# An antibody Fv against a charged helical surface

How can a binder hold on to a surface that water already solvates well? Charged side chains are costly to bury, so an interface must replace their lost hydrogen bonds while finding what nonpolar surface it can. That was the problem posed by a POU-specific domain-containing protein from Clostridiaceae, whose sequence here, possibly a single domain, was rich in lysine and glutamate. All structures and binding effects below were computed, and none was measured.

Target sequence: MLKTFYDPAVEQKGIEKGIEKGIEKGRKEGLLQGLEKLLGIKFSDTSYMSRIKKIEDEDTLNSLFEDVIKSNSIEEFKEKLKQRKLN

Starting antibody Fv: VH: QVQLQQSGAELAKPGASVNLSCKASGYTFTDSSIHWVKQRPGQGLEWIGYIWPKPNYPSYNQQFKDKATLTADKSSSTAYMQLSRLTYEDSSVYYCAREEDDDYDDDVPLVVWGTGTTVTVSS VL: DVLMTQIPLSLPVSLGDQASISCRSSQNLQDADGNIRLEWYLQKPGQSPKLLIYKASNRASGVPDRFSGSGSGTDFTLKISRVEAEDLGVYYCFQTLQTPYTFGSGTKLEIK

Backbone model:
């Protein structure tokens, strides 16, 4: 008896369906919620969410996750945000 | 001239749900977030969350995540808060408030407040 | 969460007195732009809260100059140079640096 079951085709369809559900359920909302949480955890400062919440472009929002991860301070994040010429 | 008109008092039984409304006028509804604040009788203010109407994106105080649902209807310029599975601790005045409309300032003062909606949960 | 501690909880005064209300935050409220994410609100009896001060020291439109805010870091003060009857009510400090945003417990300004 198999204790675990793995089927690559089922996993791929699950991933594809998850992406579609993300789009259907407001992927931007999920990205914004994630960014807010990450800023709070990492810097104890979510004040830039007032600017970030106005961003419409999903690719920009995704790139901001990496910016937060790479920044060692909220000031460093501020500088990365400025370099993107956002807001 | 900017106004937030809140719906009337609600009387509900434990376990029920209520939907509170906050109708905005005198400004472009999609330009500002609407915040929701709870005040129990004789007690202080608690921040529930806000709704950003343009994409209809809420942000919640974790304490209220399973209690409150924030939405916005752009066509009627109205923000809504649904309170679910009501208990006696949900009996309060609920305010909506509009943050300052600013392009790039990260300051979020709550400059305009509604008059509040009283919710009473009683058997 | 940022804890906001207000002192005193009750402040009895005579009309014409100077009043001073303290607010302390559990973390520094200055953002990366140098703005202090602290506001003061007054709630008069039976009314909605009203903004008095934003960014720690800026008076909102229509607020009399007898109100002044000061402080930095974690310690903030609201002063009323001469209390008038219309100033009576509950004062709240409020931080907007980090979600969830949090109010202080309030200070009731009342007649002796």
């Amino acid at each position: 008896m198999l204790k675990t079951f793995y089927d690559p085709a089922v996993e791929q369809k699950g991933i594809e369906k998850g992406i579609e559900k993300g789009i259907e359920k407001g992927r931007k909302e999920g990205l914004l919620q994630g960014l807010e949480k990450l800023l709070g955890i990492k810097f104890s400062d979510t004040s830039y969410m007032s600017r970030i919440k106005k961003i419409e472009d999903e690719d920009t929002l995704n790139s901001l996750f990496e910016d937060v991860i790479k920044s060692n301070s909220i000031e460093e994040f501020k500088e990365k945000l400025k370099q993107r010429k956002l807001n | 001239q900017v106004q937030l008109q809140q719906s009337g008092a609600e009387l509900a039984k434990p376990g029920a749900s209520v939907n509170l409304s906050c109708k905005a006028s005198g400004y472009t509804f999609t330009d500002s977030s609407i915040h929701w604040v709870k005040q129990r009788p004789g007690q202080g203010l608690e921040w529930i969350g806000y709704i950003w109407p343009k994409p209809n994106y809420p942000s919640y105080n974790q304490q209220f995540k399973d209690k409150a649902t924030l939405t916005a209807d752009k066509s009627s310029s109205t923000a809504y808060m649904q309170l679910s599975r009501l208990t006696y601790e949900d009996s309060s005045v609920y305010y909506c408030a509009r943050e300052e409309d600013d392009d790039y300032d990260d300051d979020v003062p709550l400059v305009v407040w509604g008059t509040g909606t009283t919710v009473t949960v009683s058997s | 969460d940022v804890l906001m501690t207000q002192i005193p909880l009750s402040l009895p005064v005579s009309l014409g007195d100077q009043a001073s209300i303290s607010c302390r935050s559990s973390q520094n409220l200055q953002d990366a732009d140098g703005n202090i994410r602290l506001e003061w609100y007054l709630q008069k009896p039976g009314q909605s809260p009203k903004l008095l001060i934003y960014k720690a020291s800026n008076r909102a439109s229509g607020v009399p100059d007898r109100f002044s805010g000061s402080g930095s870091g974690t310690d903030f003060t609201l002063k009323i140079s001469r209390v008038e009857a219309e100033d009576l009510g509950v004062y709240y400090c409020f931080q907007t640096l980090q979600t969830p945003y949090t109010f202080g417990s309030g200070t009731k300004l009342e007649i002796k």

Residues were numbered sequentially along each chain, without an antibody numbering scheme. Those labeled heavy or light belonged to the binder.

In the starting model, the heavy chain met target E29, L32, E36, K53 and K54. Light CDR-L3 lay along the target's S44 to T46 loop, and CDR-L1 reached target Y48, I74 and K78. Each mutant was built on the current lead, meaning the best design so far.

## The target loop and its neighbors

The modeled complex suggested that light Q98->L, versus the starting design, tightened binding. In CDR-L3, glutamine had hydrogen-bonded to the backbone of target G40 and packed against S44. Leucine gave up that bond and rested against both residues. Glycine leaves its backbone exposed, and covering it with a nonpolar group was perhaps worth more than one polar contact. This mutant became the current lead.

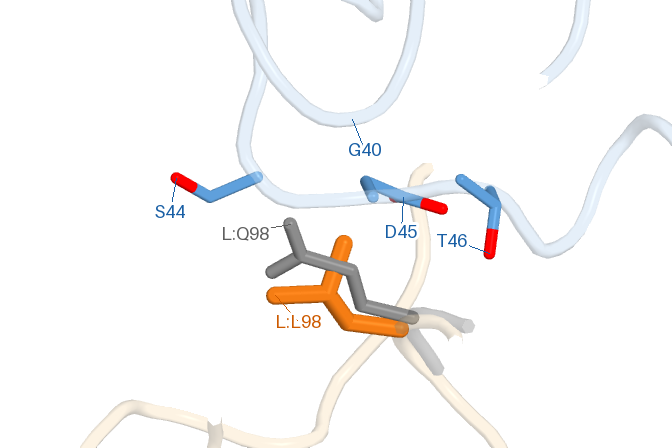
Light Q98->L near target G40, S44, D45 and T46, with the old side chain gray, the new one orange and target residues blue. These views use one predicted model apiece and draw its polar contacts as dashes; the discussion ignores those that don't recur across predictions.

As a result of heavy Y50->F, predicted affinity was neither gained nor lost. This CDR-H2 tyrosine had only grazed target E36, M49 and K53, and phenylalanine made no lasting contact. Three polar interactions with target K53 disappeared elsewhere, so the contacts did not explain the even result. Tyrosine stayed.

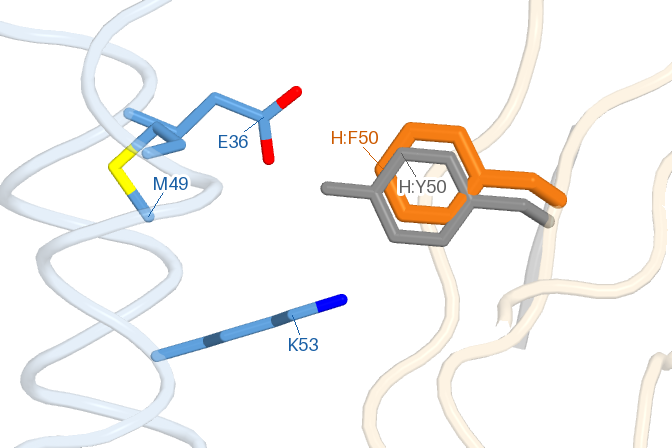
Heavy Y50->F near target E36, M49 and K53.

Once light A32->I + light L98->P were made, the predicted interaction was severely undermined. Alanine, in CDR-L1, had fitted against target Y48, I74 and K78, while leucine had covered G40 and S44. The mutant could not be placed reliably on the target. Isoleucine might have crowded its site, or proline might have distorted CDR-L3, but the pair could not be separated. Both were dropped.

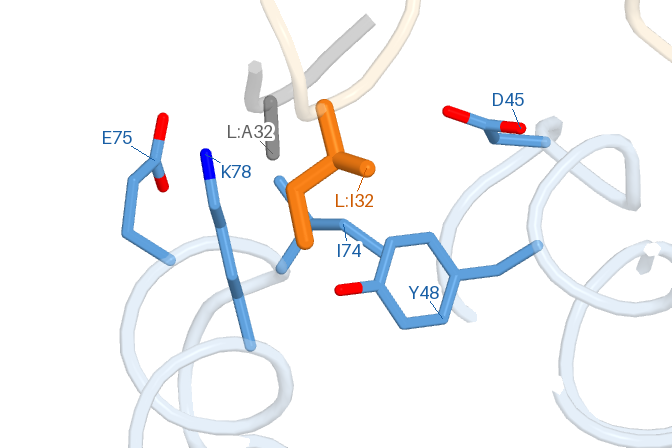
Light A32->I near target D45, Y48, I74, E75 and K78.

Modeling suggested that light L97->I tightened binding relative to the current lead. Both CDR-L3 residues packed against target D45 and made backbone hydrogen bonds with T46 and S47. Elsewhere, CDR-L1 gained packing on target E75 and K78, while heavy D106 lost its salt bridge to R51. The local contacts did not explain the gain, although a beta-branched side chain may have steadied the backbone pairing. Isoleucine was carried forward.

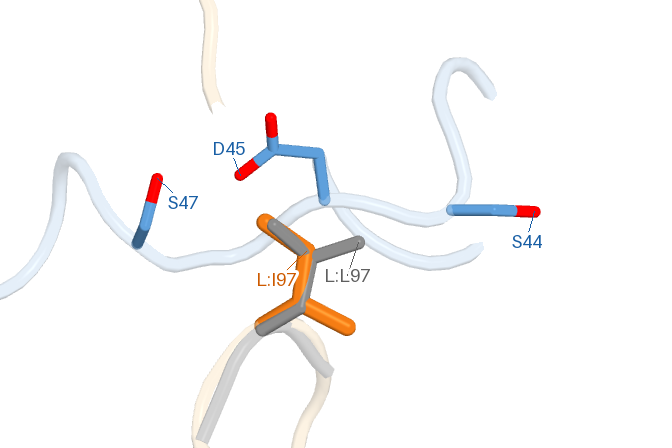
Light L97->I near target S44, D45 and S47.

With light A32->G, computed affinity was essentially unchanged. Removing the methyl group cost packing against target Y48, I74, E75 and K78. However, glycine kept the backbone hydrogen bond to K78, and both it and light D33 formed new ones to Y48. Hydrogen bonding apparently compensated for packing. The lead kept alanine.

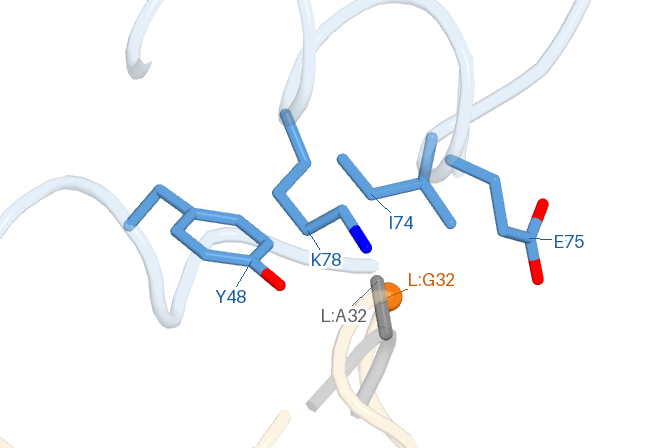
Light A32->G near target Y48, I74, E75 and K78.

Once light I97->Y was made, the modeled interaction was greatly undermined. Tyrosine kept isoleucine's backbone pairing and even added a hydrogen bond to target D45. Yet light L98 lost contact with target G40, and light A32 with I74. The ring may have unsettled its neighbors, a reminder that an extra hydrogen bond cannot be judged in isolation. Isoleucine stayed.

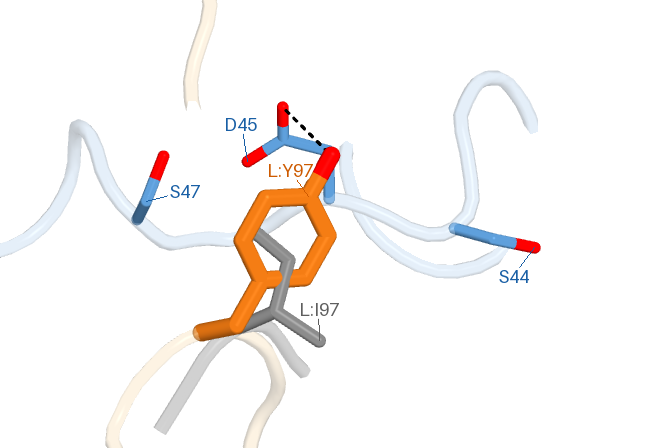
Light I97->Y near target S44, D45 and S47.

## Heavy-chain loops and the light-chain contacts

The model suggested that heavy P58->M + light I97->F greatly loosened binding. Proline, in CDR-H2, had packed against target E29, which methionine hardly reached. Phenylalanine kept the backbone pairing and added packing on target S47, but light L98 again left G40. The echo of the tyrosine mutant cast suspicion on the ring without clearing methionine. Neither was kept.

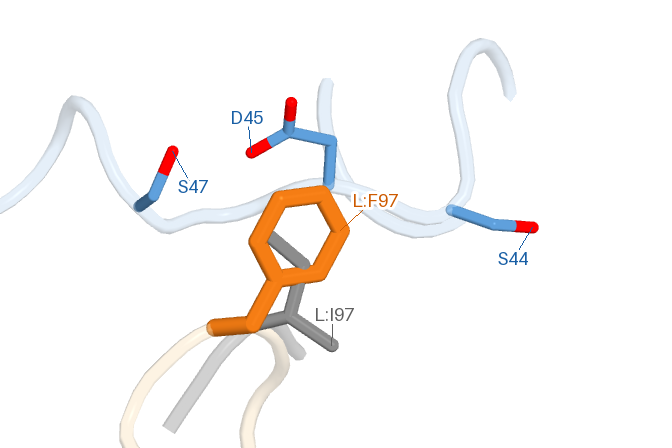
Light I97->F near target S44, D45 and S47.

Heavy D107->S brought neither gain nor loss in predicted affinity. The CDR-H3 aspartate had rested against target S50, whereas serine found no steady partner. That contact and its negative charge therefore seemed dispensable, and the lead was unchanged.

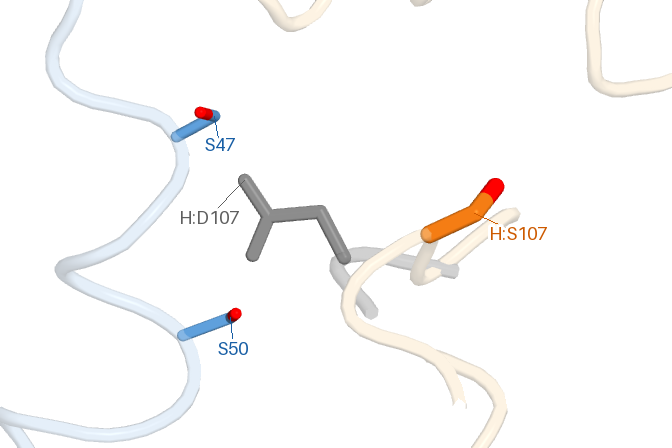
Heavy D107->S near target S47 and S50.

Once light A32->M + light I97->H were made, the predicted interaction was sharply weakened. Methionine retained only target Y48 and I74 from alanine's partners. Histidine added hydrogen bonds to target D45 and the S44 backbone, but the pose shifted and light D33 lost its hydrogen bond to Y48. Either larger side chain could have displaced the light chain. Both were discarded.

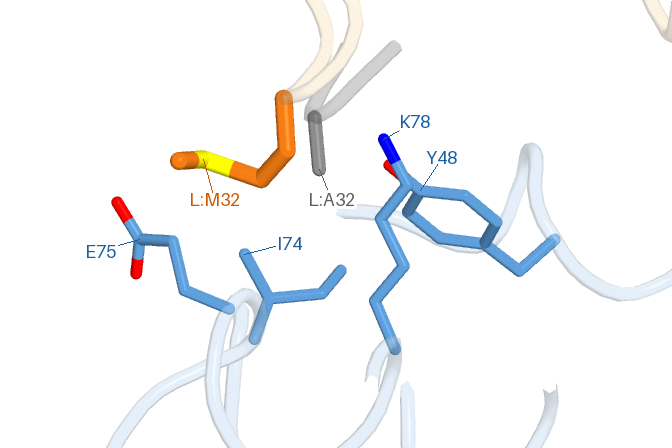
Light A32->M near target Y48, I74, E75 and K78.

The modeled complex suggested that heavy P55->N + light A32->G tightened binding. In CDR-H2, proline had just brushed target K25, and asparagine just brushed K25 and E56. Glycine again traded packing for backbone hydrogen bonds from CDR-L1 to target Y48, and light T99 gained a hydrogen bond to T46. Because glycine alone had been neutral on the same lead, the gain pointed to asparagine or the combination, though asparagine's faint contacts offered no explanation. This mutant became the current lead.

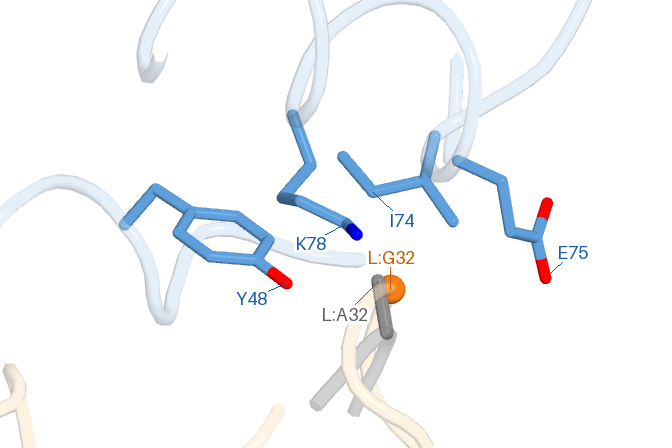
Light A32->G near target Y48, I74, E75 and K78.

## The lysine-rich helices

As a result of heavy S33->R + heavy Y57->R, a great deal of predicted affinity was lost. Serine, in CDR-H1, had hydrogen-bonded to target K53, and tyrosine, in CDR-H2, had lain against K25, K28 and L32. No dependable pose emerged for the mutant. Both arginines brought positive charge and length to sites beside lysines, making repulsion or crowding plausible, though neither could be blamed individually. The lead stood.

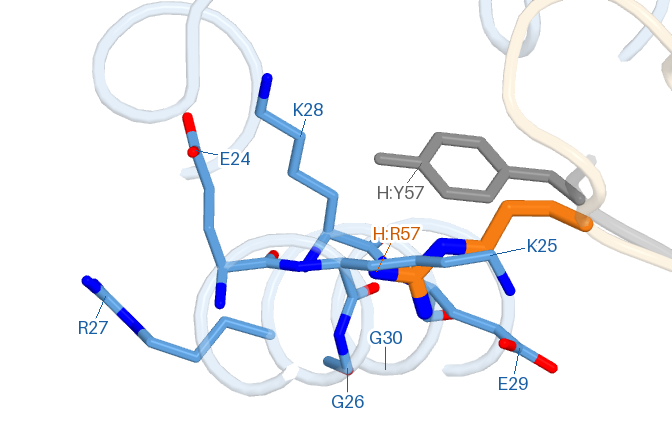
Heavy Y57->R, laid onto the earlier design's pose, near target K25, K28 and E29.

Once heavy D105->E was made, the modeled interaction was preserved. The CDR-H3 aspartate had made only glancing contact with target R51. The glutamate residue hydrogen-bonded to R51 through its backbone, so the longer acid supplied no new salt bridge. Heavy Y57 meanwhile lost its packing on target K25 and K28. Aspartate was retained.

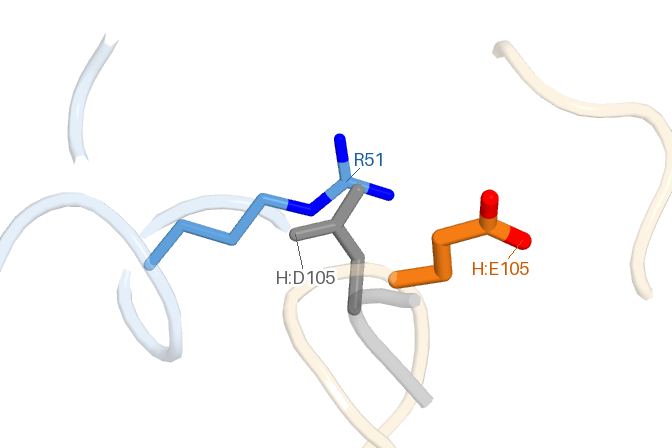
Heavy D105->E near target R51.

Modeling suggested that heavy S33->M + heavy D105->G loosened binding. Methionine replaced serine's hydrogen bond to target K53 with packing on S50, K53 and K54, and heavy E99 lost its salt bridge to K53. Glycine, like aspartate, scarcely reached target R51. Depriving the lysine of polar partners was a plausible cost, but heavy Y50->F had done so without penalty, leaving the cause uncertain. Neither mutation was kept.

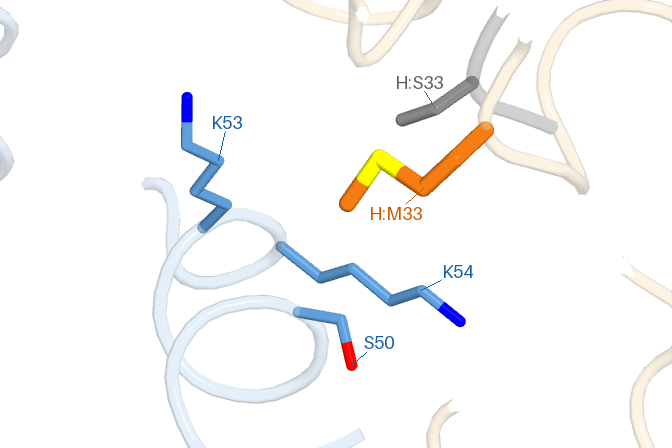
Heavy S33->M near target S50, K53 and K54.

## CDR-L1, CDR-L3 and the CDR-H2 aromatics

With light D31->N, expected affinity neither rose nor fell. The CDR-L1 aspartate had skimmed target D45, S47 and Y48, whereas the neutral amide hydrogen-bonded to S47 and packed against Y48. Contacts also rearranged in CDR-H2, which lost those to target K25 and K28 while gaining others. With no net benefit, aspartate stayed.

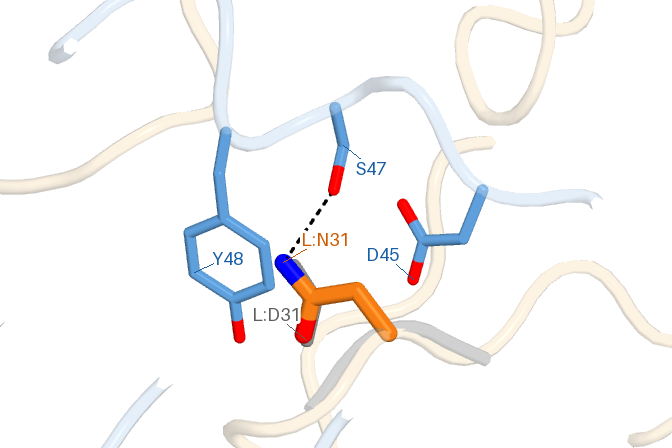
Light D31->N near target D45, S47 and Y48.

Once heavy Y57->L + light L98->S were made, the computed interaction was badly undermined. At heavy 57, leucine touched target E29 and L32 but missed the K25 and K28 that tyrosine had covered. At light 98, serine gave up the packing on target G40 and S44. Both sites lost nonpolar bulk, and either could have caused the decline. Both mutations were rejected.

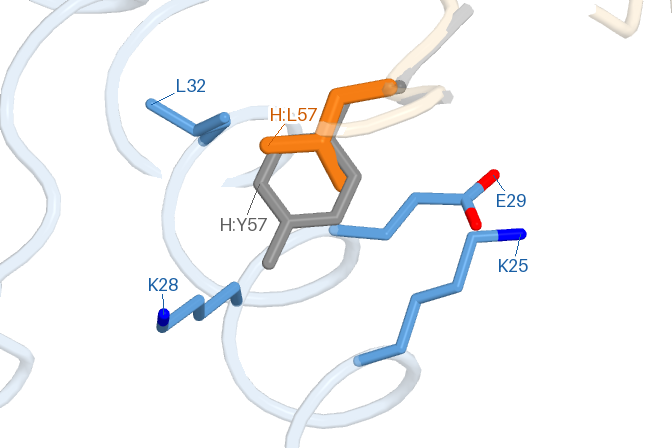
Heavy Y57->L near target K25, K28, E29 and L32.

The modeled complex suggested that heavy W52->Y + light G32->A did not change binding. Tyrosine packed against target K53 and K54 as tryptophan had, consistent with either ring suiting the lysines' hydrocarbon stems. Alanine recovered its packing on target Y48, I74, E75 and K78 but lost glycine's backbone bond to Y48. Opposing effects could not be excluded, and the lead remained.

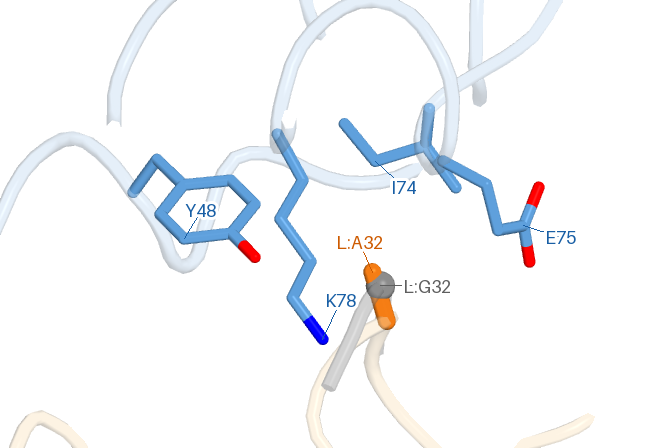
Light G32->A near target Y48, I74, E75 and K78.

## What the target asked of a binder

The best design carried heavy P55->N + light A32->G + light L97->I + light Q98->L. It had a confidently modeled interface and was predicted to bind far better than the starting antibody.

Final sequence: VH: QVQLQQSGAELAKPGASVNLSCKASGYTFTDSSIHWVKQRPGQGLEWIGYIWPKNNYPSYNQQFKDKATLTADKSSSTAYMQLSRLTYEDSSVYYCAREEDDDYDDDVPLVVWGTGTTVTVSS VL: DVLMTQIPLSLPVSLGDQASISCRSSQNLQDGDGNIRLEWYLQKPGQSPKLLIYKASNRASGVPDRFSGSGSGTDFTLKISRVEAEDLGVYYCFQTILTPYTFGSGTKLEIK

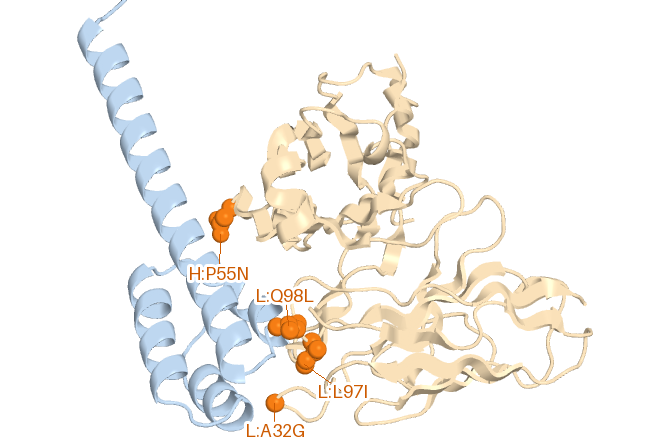
The final complex, with the target pale blue, the binder pale orange and side chains that differ from the start as orange spheres.

The predictions favored aliphatic side chains along the target loop: isoleucine at light 97, whose backbone paired with target T46 and S47, and leucine at light 98, over G40 and S44. Beside target Y48 they favored glycine or alanine at light 32, next to light D33, which formed salt bridges to R51 and K78.

On the helices, the favored design offered rings to lysine stems, at heavy 52 and 57, and polar partners to charged tips. Heavy S33 and E99 met target K53, heavy D101 met K54, and heavy S59 and light T99 met E36. Heavy N55 helped in combination with light G32, while the substitutions tried singly at heavy 50, 105 and 107 and light 31 mattered little.

The clearest thing to avoid was a ring at light 97. With less certainty, because they were tested only in pairs, the predictions also disfavored bulk at light 32 or heavy 33, proline or serine at light 98, loss of the heavy 57 ring, and arginines facing the target's lysines.